# A helical minibinder for a Desulfobulbaceae sigma factor

The chemical problem at this site is to cover nonpolar side chains that lie among amides, hydroxyls and charges. A binder has to bury the former without stranding the polar groups beside them. The target is an RNA polymerase sigma factor from Desulfobulbaceae, possibly a single domain of it, and the binder has 70 residues. Structures and binding effects here are all computed, with no experimental measurements behind them.

Target sequence: MHPTDKEIVREVLAGKKQRFAEIVTRYQQPVFNLMLRSTRDEYDAADLTQEVFCKAYKKLATYRPEFSLFSWLYTLAINVANDWGRSQARAHRRLQALKYGDLNSTIITFGNNDTEAREREKMLEAALAQLQTETREILILRYRHEQPVRDVASAFKMTESAVKMRVKRGLEQLQKILSEMNDHVR

Starting binder: MTKEELKAQLEMAELVFKAEERIYNIIREFKEYKDSMTPEQREEYMRQYLLYKIQFQTLLKIYDLMVEES

Structure prediction before any mutation:
Amino acid sequence: MHPTDKEIVREVLAGKKQRFAEIVTRYQQPVFNLMLRSTRDEYDAADLTQEVFCKAYKKLATYRPEFSLFSWLYTLAINVANDWGRSQARAHRRLQALKYGDLNSTIITFGNNDTEAREREKMLEAALAQLQTETREILILRYRHEQPVRDVASAFKMTESAVKMRVKRGLEQLQKILSEMNDHVR
Amino acid sequence: MTKEELKAQLEMAELVFKAEERIYNIIREFKEYKDSMTPEQREEYMRQYLLYKIQFQTLLKIYDLMVEES
């Protein structure tokens, strides 16, 4: 959590709306990464990322400053991705997303000893991709972005108990998927 | 429109201009050095181009929303 988020939001709501550009700059990468995971296409992901920030700008007054701005923004992103997924149920363009995924995976090839780590990361990303979108993104919020359970619960309008249960079930599903992948690779 | 609203719109327009300038700088640098780049370097430039294009288009849409509100 960035310590200046509350001040930026306060200033935007008070009329210094140009300061919203700081929120876009700060959070566009994780929002884009979420959209790329959901769409598997960089151009669709770019369009949806723009939609998220436009919606965040319009709904900014509903953000409660005692909670994480990033967690709040993330739930808007999940809702946008889910709406997009429903409209695309008949036609999913997975092939275009694979090209972008290959580009991202090449960033990890620094150093001679990174081959095993690269393969482990690819397996984890593939396993995460098999989870339901909300479950996957709750896990990412909790463990990659280190958002407290209370902030995730507030953002998703869930109890902390429900978040903990979703995390537990998500980790169990992920472990099962990873176990099955290792059995195939041997 | 209030003086404060006009000031915010002018400042946002400047941020949109700066975001667009970053895109042109990336394109210019790519054109200048493309023949000496590895395939991996070219991919990195394309990734940076995409990220700054997203930033520019997002700020431009928010600027349009600010104008509509005033």
């Amino acid at each position: 959590m960035h310590p200046t988020d509350k001040e930026i939001v306060r200033e935007v709501l008070a009329g210094k709306k140009q300061r919203f550009a700081e929120i876009v700059t700060r959070y566009q990468q994780p929002v884009f990464n979420l959209m790329l995971r959901s769409t598997r296409d960089e151009y669709d992901a770019a369009d949806l990322t723009q939609e998220v920030f436009c919606k965040a700008y319009k709904k900014l007054a509903t953000y409660r400053p005692e909670f994480s701005l990033f967690s709040w923004l993330y739930t808007l992103a999940i809702n946008v991705a889910n709406d997009w997924g429903r409209s695309q149920a008949r036609a999913h363009r997975r092939l275009q997303a694979l090209k972008y995924g290959d580009l991202n995976s090449t960033i990890i090839t620094f150093g001679n000893n990174d081959t095993e780590a690269r393969e482990r990361e690819k397996m984890l990303e593939a396993a995460l991709a098999q989870l339901q979108t909300e479950t996957r993104e709750i896990l990412i919020l909790r463990y990659r972005h280190e958002q407290p359970v209370r902030d995730v619960a507030s953002a998703f309008k869930m109890t902390e108990s429900a978040v903990k249960m979703r995390v537990k079930r998500g980790l169990e599903q992920l472990q099962k998927i990873l176990s099955e992948m290792n059995d195939h690779v041997r | 429109m209030t003086k404060e609203e006009l000031k915010a719109q002018l400042e946002m327009a400047e941020l949109v201009f700066k975001a667009e300038e970053r895109i042109y700088n990336i394109i210019r640098e790519f054109k200048e050095y493309k023949d000496s780049m590895t395939p991996e370097q070219r991919e990195e430039y394309m990734r940076q181009y995409l990220l700054y294009k997203i930033q520019f288009q997002t700020l431009l849409k928010i600027y349009d929303l600010m104008v509509e509100e005033s």

The binder's second helix makes most of the starting contacts, running from the target's Phe32 and Glu42 past Val24 to Lys17 and Tyr57. Its first helix reaches the target's Gln18 and Ala21. Each design applies script-chosen mutations to the running best and is compared with it.

## The second helix and its surroundings

The first design carries Glu43→Gln, at a second-helix position with no stable target contact. The prediction is essentially unchanged, and the running best stays. Gln43 only grazes the target's Thr106, so the lost charge probably has little to act on.

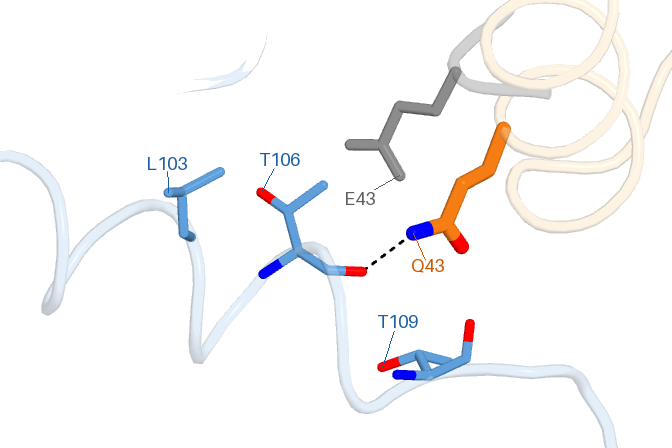
Glu43→Gln near target Leu103, Thr106 and Thr109, with the old side chain in gray, the new one in orange and target residues in blue. These views use one predicted model apiece and draw its polar contacts as dashes; the text goes by what most predictions agree on, which may be fewer bonds.

Gln55→Tyr replaces a mid-helix residue that hydrogen-bonds to the target's Thr25. This design comes out ahead in the prediction and becomes the running best. Tyr55 lies against target Val24 and Thr25, and its backbone hydrogen-bonds to Gln28. Although binder Met12 and Leu59 each give up some packing, a broad ring seems to suit this partly nonpolar surface better than an amide.

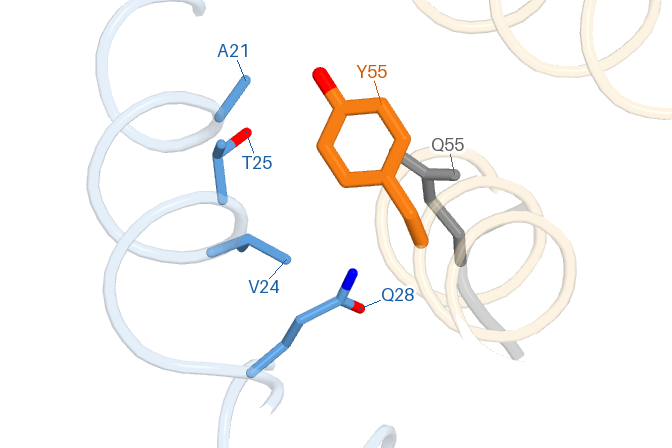
Gln55→Tyr with target Ala21, Val24, Thr25 and Gln28.

Leu15→Val, Phe30→Val and Lys53→Leu come together. Leu15, in the first helix, brushes the target's Gln18 and Ala21, while the other two have no lasting contact. The design underperforms in silico and is dropped. Binder Val30, Leu53 and Tyr49 now reach target Tyr100 or Leu103, outside the main site. These gains do not explain the decline; smaller side chains at 15 and 30 may weaken the binder's own packing.

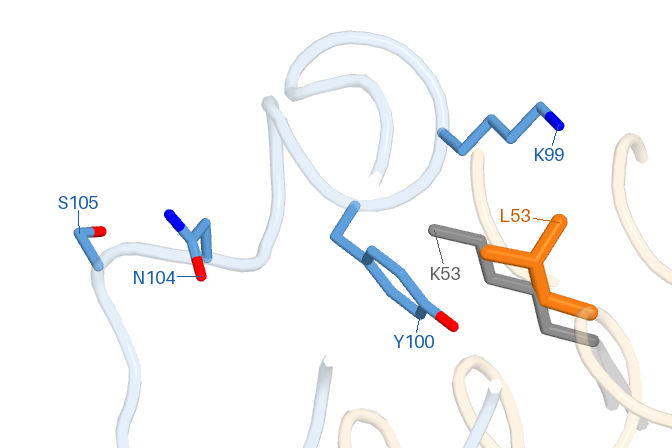
Lys53→Leu with target Lys99, Tyr100, Asn104 and Ser105.

## Around the target's Phe32

Leu51→Met alters a residue that rests on the target's Gln29 and hydrogen-bonds through its backbone to Gln28. Predicted affinity increases, and the mutation is carried forward. Met51 keeps both interactions and also reaches target Phe32. Its longer, unbranched side chain probably lets it settle against the ring while staying nonpolar.

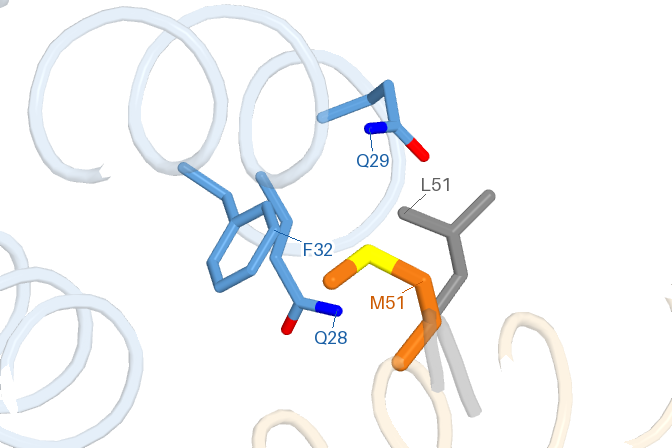
Leu51→Met with target Gln28, Gln29 and Phe32.

Next is Leu50→Tyr, where the leucine sits against the target's Phe32 and Glu42. The design comes out behind in the prediction and is not kept. Tyr50 retains both neighbors and adds a hydrogen bond to the Glu42 backbone, so the contacts offer no clear reason for the loss.

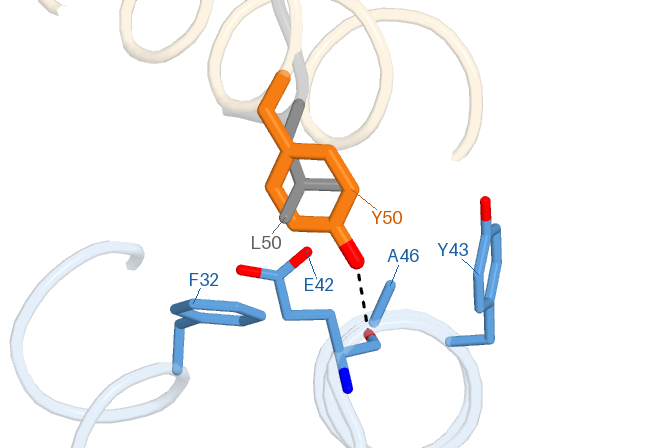
Leu50→Tyr with target Phe32, Glu42, Tyr43 and Ala46.

The following design combines Arg47→Tyr, Leu50→Tyr and Thr58→Ser. Arg47 has no stable partner, Leu50 touches target Phe32 and Glu42, and Thr58 lies on target Val24 and Phe53. It outperforms the running best in silico, and all three mutations are carried forward. Tyr47 covers target Gln29 and Phe32 and hydrogen-bonds to Asn33, Tyr50 extends to Ala46, and Ser58 keeps only Val24. Binder Tyr55 gains target Ala21 but loses its bond to Gln28.

Because Tyr50 alone is unfavorable, the gain presumably depends on one or both accompanying mutations. Extra aromatic cover around target Phe32 is plausible, as is a better fit allowed by the smaller serine.

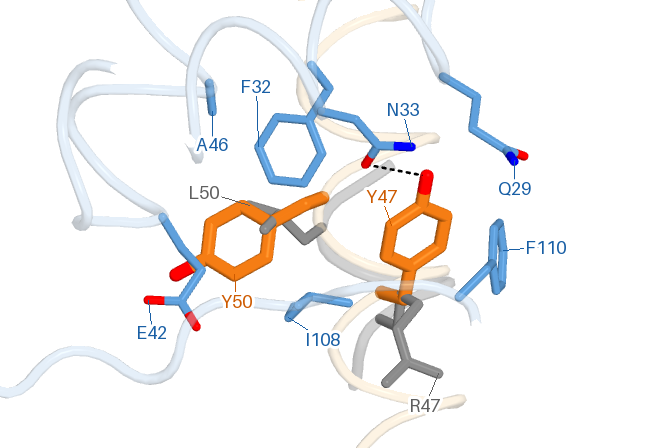
Leu50→Tyr and Arg47→Tyr with target Gln29, Phe32, Asn33, Glu42, Ala46, Ile108 and Phe110.

## The Lys17, Gln18 and Tyr57 end of the site

Leu59→Glu, Leu65→Tyr and Glu69→Ser change the last turns of the second helix. Leu59 touches the target's Ala21, and Leu65 its Tyr57 and Lys58. Glu69 forms a salt bridge with target Lys17, and both hydrogen-bonds to and rests on Tyr57. Predicted affinity decreases sharply, and the design is discarded. The complex cannot be modelled with confidence, so new contacts are unknown. Adding a charge beside a nonpolar patch and removing the salt bridge are both possible causes.

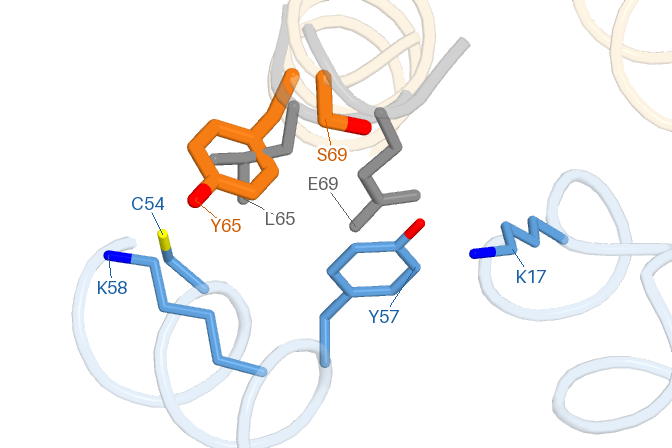
Leu65→Tyr and Glu69→Ser, with the variant laid onto the earlier design's pose, beside target Lys17, Cys54, Tyr57 and Lys58.

Met66→Ile changes a residue that lies along the target's Lys17. This design underperforms in silico, so methionine stays. Ile66 still touches Lys17, leaving the cause unclear. A side chain branched next to the backbone may follow the lysine's hydrocarbon stem less easily.

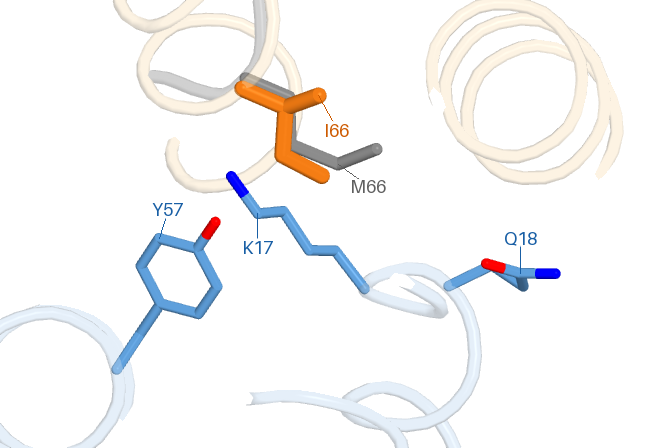
Met66→Ile with target Lys17, Gln18 and Tyr57.

Glu11→Asp, Glu40→Asp and Glu69→Ile replace three glutamates. Glu11, in the first helix, lies against the target's Gln18 and hydrogen-bonds to it, Glu40 skims target Asn113, and Glu69 holds Lys17 and Tyr57. The design falls far behind in the prediction and is dropped. Asp11 preserves the Gln18 interactions and Asp40 brushes target Arg118, but Ile69 finds no stable partner. Position 69 is the leading suspect, since isoleucine can supply neither the charge nor the hydrogen bond.

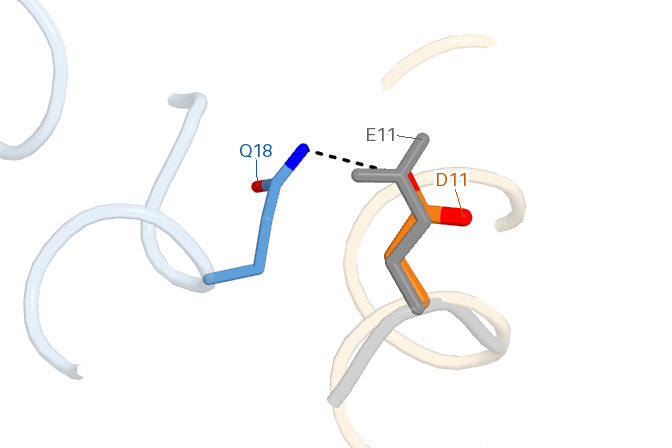
Glu11→Asp with target Gln18.

Another design carries Glu11→Gln, Lys61→Pro and Glu69→Ser. The old residues contact the target's Gln18, Gln50, and Lys17 with Tyr57, respectively. Predicted affinity drops steeply, and none of the three is kept. Gln11 still bonds to Gln18 and Pro61 touches target Cys54, but Ser69 has no steady contact and binder Leu65 leaves target Tyr57 and Lys58. Proline lacks the backbone NH that a helix needs, so distortion may compound the loss of the salt bridge.

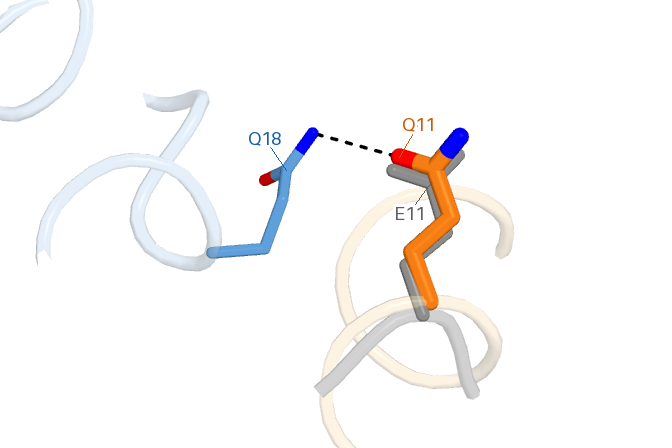
Glu11→Gln with target Gln18.

## The central face and its flanks

Leu15→Ile, Met51→Arg and Met66→Phe span the interface. Leu15 lightly touches the target's Gln18 and Ala21, Met51 sits against Gln28, Gln29 and Phe32, and Met66 against Lys17. The design badly underperforms in silico and is set aside. No reliable binding pose emerges. Arginine may be costly to bury near Phe32, and phenylalanine may crowd Lys17, but the effects cannot be separated.

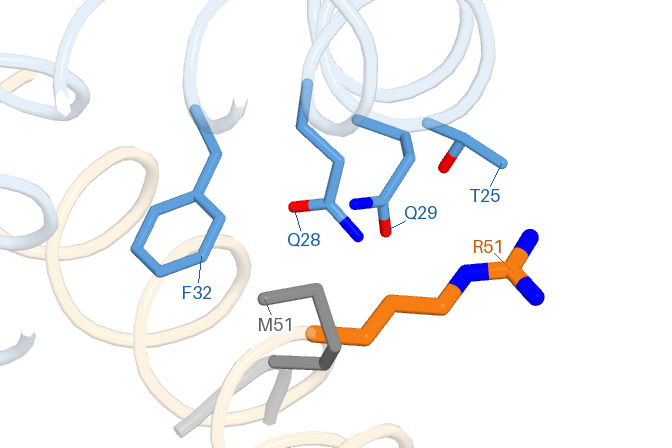
Met51→Arg with target Thr25, Gln28, Gln29 and Phe32.

Glu44→Arg reverses the charge of a second-helix residue with no regular target partner. Predicted affinity holds about level, and the running best is retained. Arg44 also makes no stable contact, which suggests that the position faces solvent.

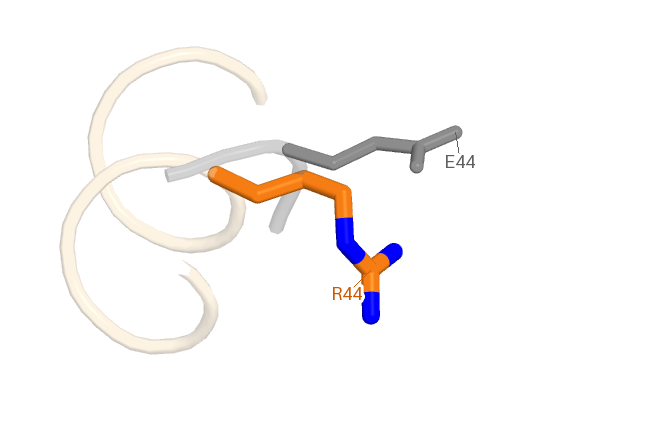
Glu44→Arg, with no target residue close enough to be drawn.

Met51→Gln, Tyr55→Lys and Lys61→Arg are tested together. Met51 lies on the target's Gln28, Gln29 and Phe32, Tyr55 on Ala21 and Val24, and Lys61 on Gln50. The design comes out far behind in the prediction and is discarded. Gln51 and Lys55 hydrogen-bond to target Gln28 and Thr25, respectively, but lose their predecessors' packing, while Arg61 adds target Cys54. Polar bonds are probably a poor exchange for nonpolar cover here, in line with the single mutations at 51 and 55.

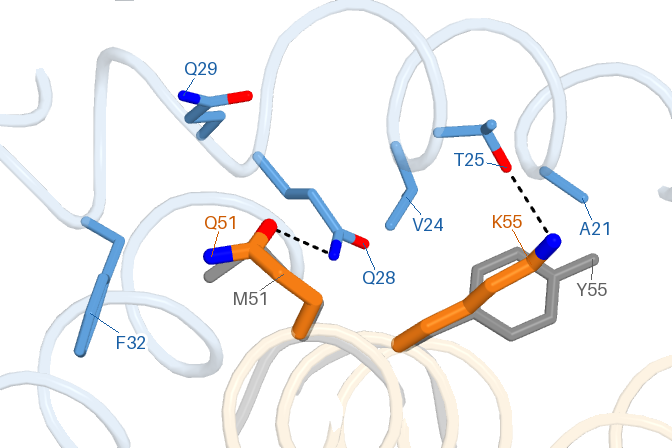
Met51→Gln and Tyr55→Lys with target Ala21, Val24, Thr25, Gln28, Gln29 and Phe32.

Ile54→Glu replaces a residue nestled against the target's Phe32, Ala46 and Thr49. Predicted affinity decreases greatly, so isoleucine stays. Glu54 keeps Ala46 and Thr49 but loses Phe32, and binder Tyr47, Tyr55 and Ser58 each lose some packing as the interface shifts. The likely cost is stripping water from a carboxylate in a largely nonpolar pocket with no positive partner.

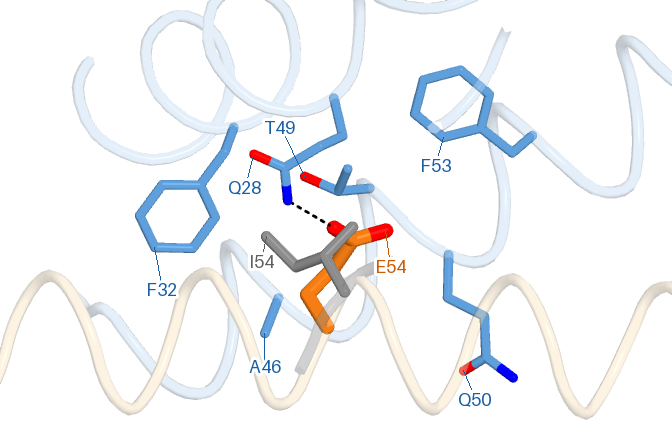
Ile54→Glu with target Gln28, Phe32, Ala46, Thr49, Gln50 and Phe53.

## The rim of the interface

Ala13→Lys falls in the first helix, at a position without a stable target contact. The design performs much like the running best in silico and is not adopted. Lys13 likewise finds no partner, so its charge probably stays in water.

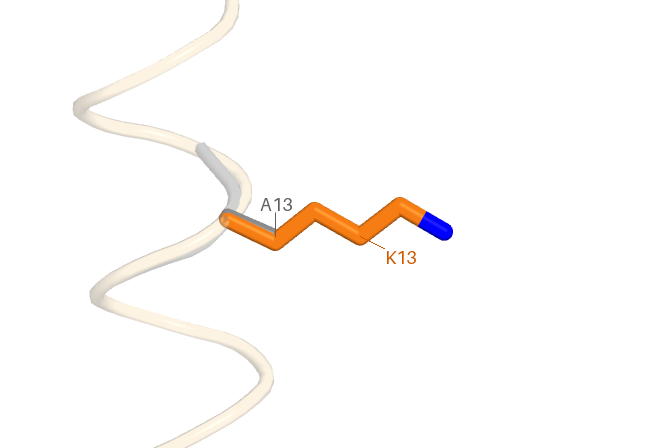
Ala13→Lys, with the old binder laid onto the new pose and no target residue close enough to be drawn.

Tyr47→Phe removes the hydroxyl from a ring that covers the target's Gln29 and Phe32 and hydrogen-bonds to Asn33. The prediction hardly moves, and tyrosine stays. Phe47 retains only the Gln29 contact, implying that neither the Asn33 bond nor this position's contact with Phe32 is essential.

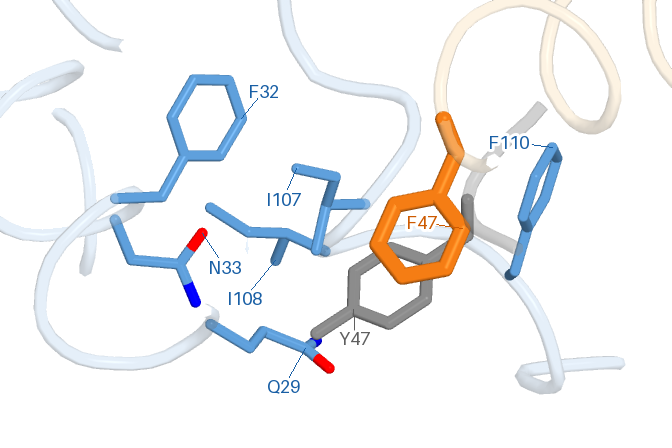
Tyr47→Phe with target Gln29, Phe32, Asn33, Ile107, Ile108 and Phe110.

Glu43→Lys puts a positive charge where the glutamate has no lasting target contact. Predicted affinity is about the same, and the running best stands. Lys43 merely grazes target Thr109. As with glutamine here, the position seems too peripheral for charge to matter.

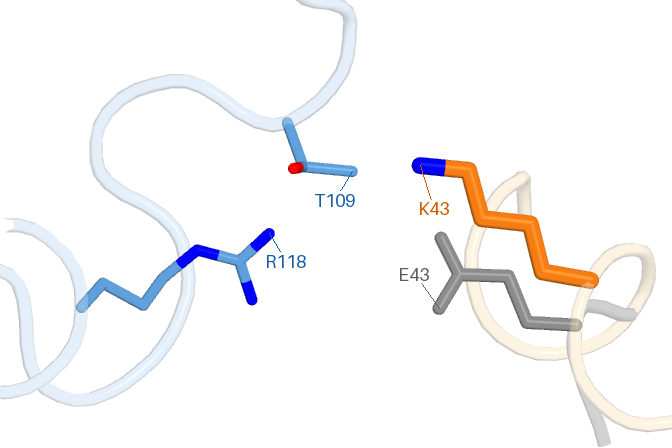
Glu43→Lys with target Thr109 and Arg118.

## What this target wants from a binder

The best design overall carries Arg47→Tyr, Leu50→Tyr, Leu51→Met, Gln55→Tyr and Thr58→Ser. It comes out far ahead of the start in the prediction, with a confidently modelled interface.

Final binder: MTKEELKAQLEMAELVFKAEERIYNIIREFKEYKDSMTPEQREEYMYQYYMYKIYFQSLLKIYDLMVEES

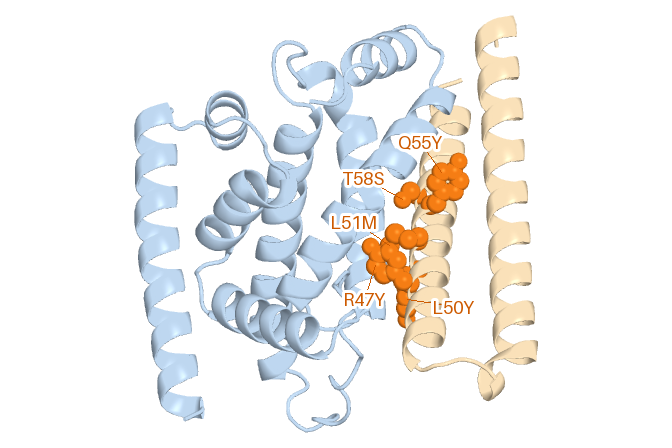
The whole final complex, with the target in pale blue, the binder in pale orange and side chains that differ from the start as orange spheres.

The predictions favor a largely nonpolar face along the second helix. Single mutations support Ile54 against the target's Phe32, Ala46 and Thr49, a flexible Met51 reaching Phe32, and an aromatic Tyr55 over Ala21 and Val24. Binder Tyr47, Tyr50 and Ser58 are supported only as a set, with phenylalanine about as good at 47. Binder Leu59, Ile62 and Leu65 continue the nonpolar face toward target Tyr57, though their individual contributions are untested.

At that end, the predictions favor methionine over isoleucine at 66 and an acidic Glu69 facing target Lys17 and Tyr57. Every design lacking Glu69 falls far behind, although each also carries other mutations. Binder position 11 keeps its hydrogen bond to target Gln18 as glutamate, aspartate or glutamine, and positions 13, 43 and 44 tolerate a positive charge.

The predictions argue most directly against a buried charge at 54. With less certainty, they also disfavor polar replacements for Met51 and Tyr55, and proline within the binding helix. An added hydrogen bond or contact does not by itself raise predicted affinity at this site.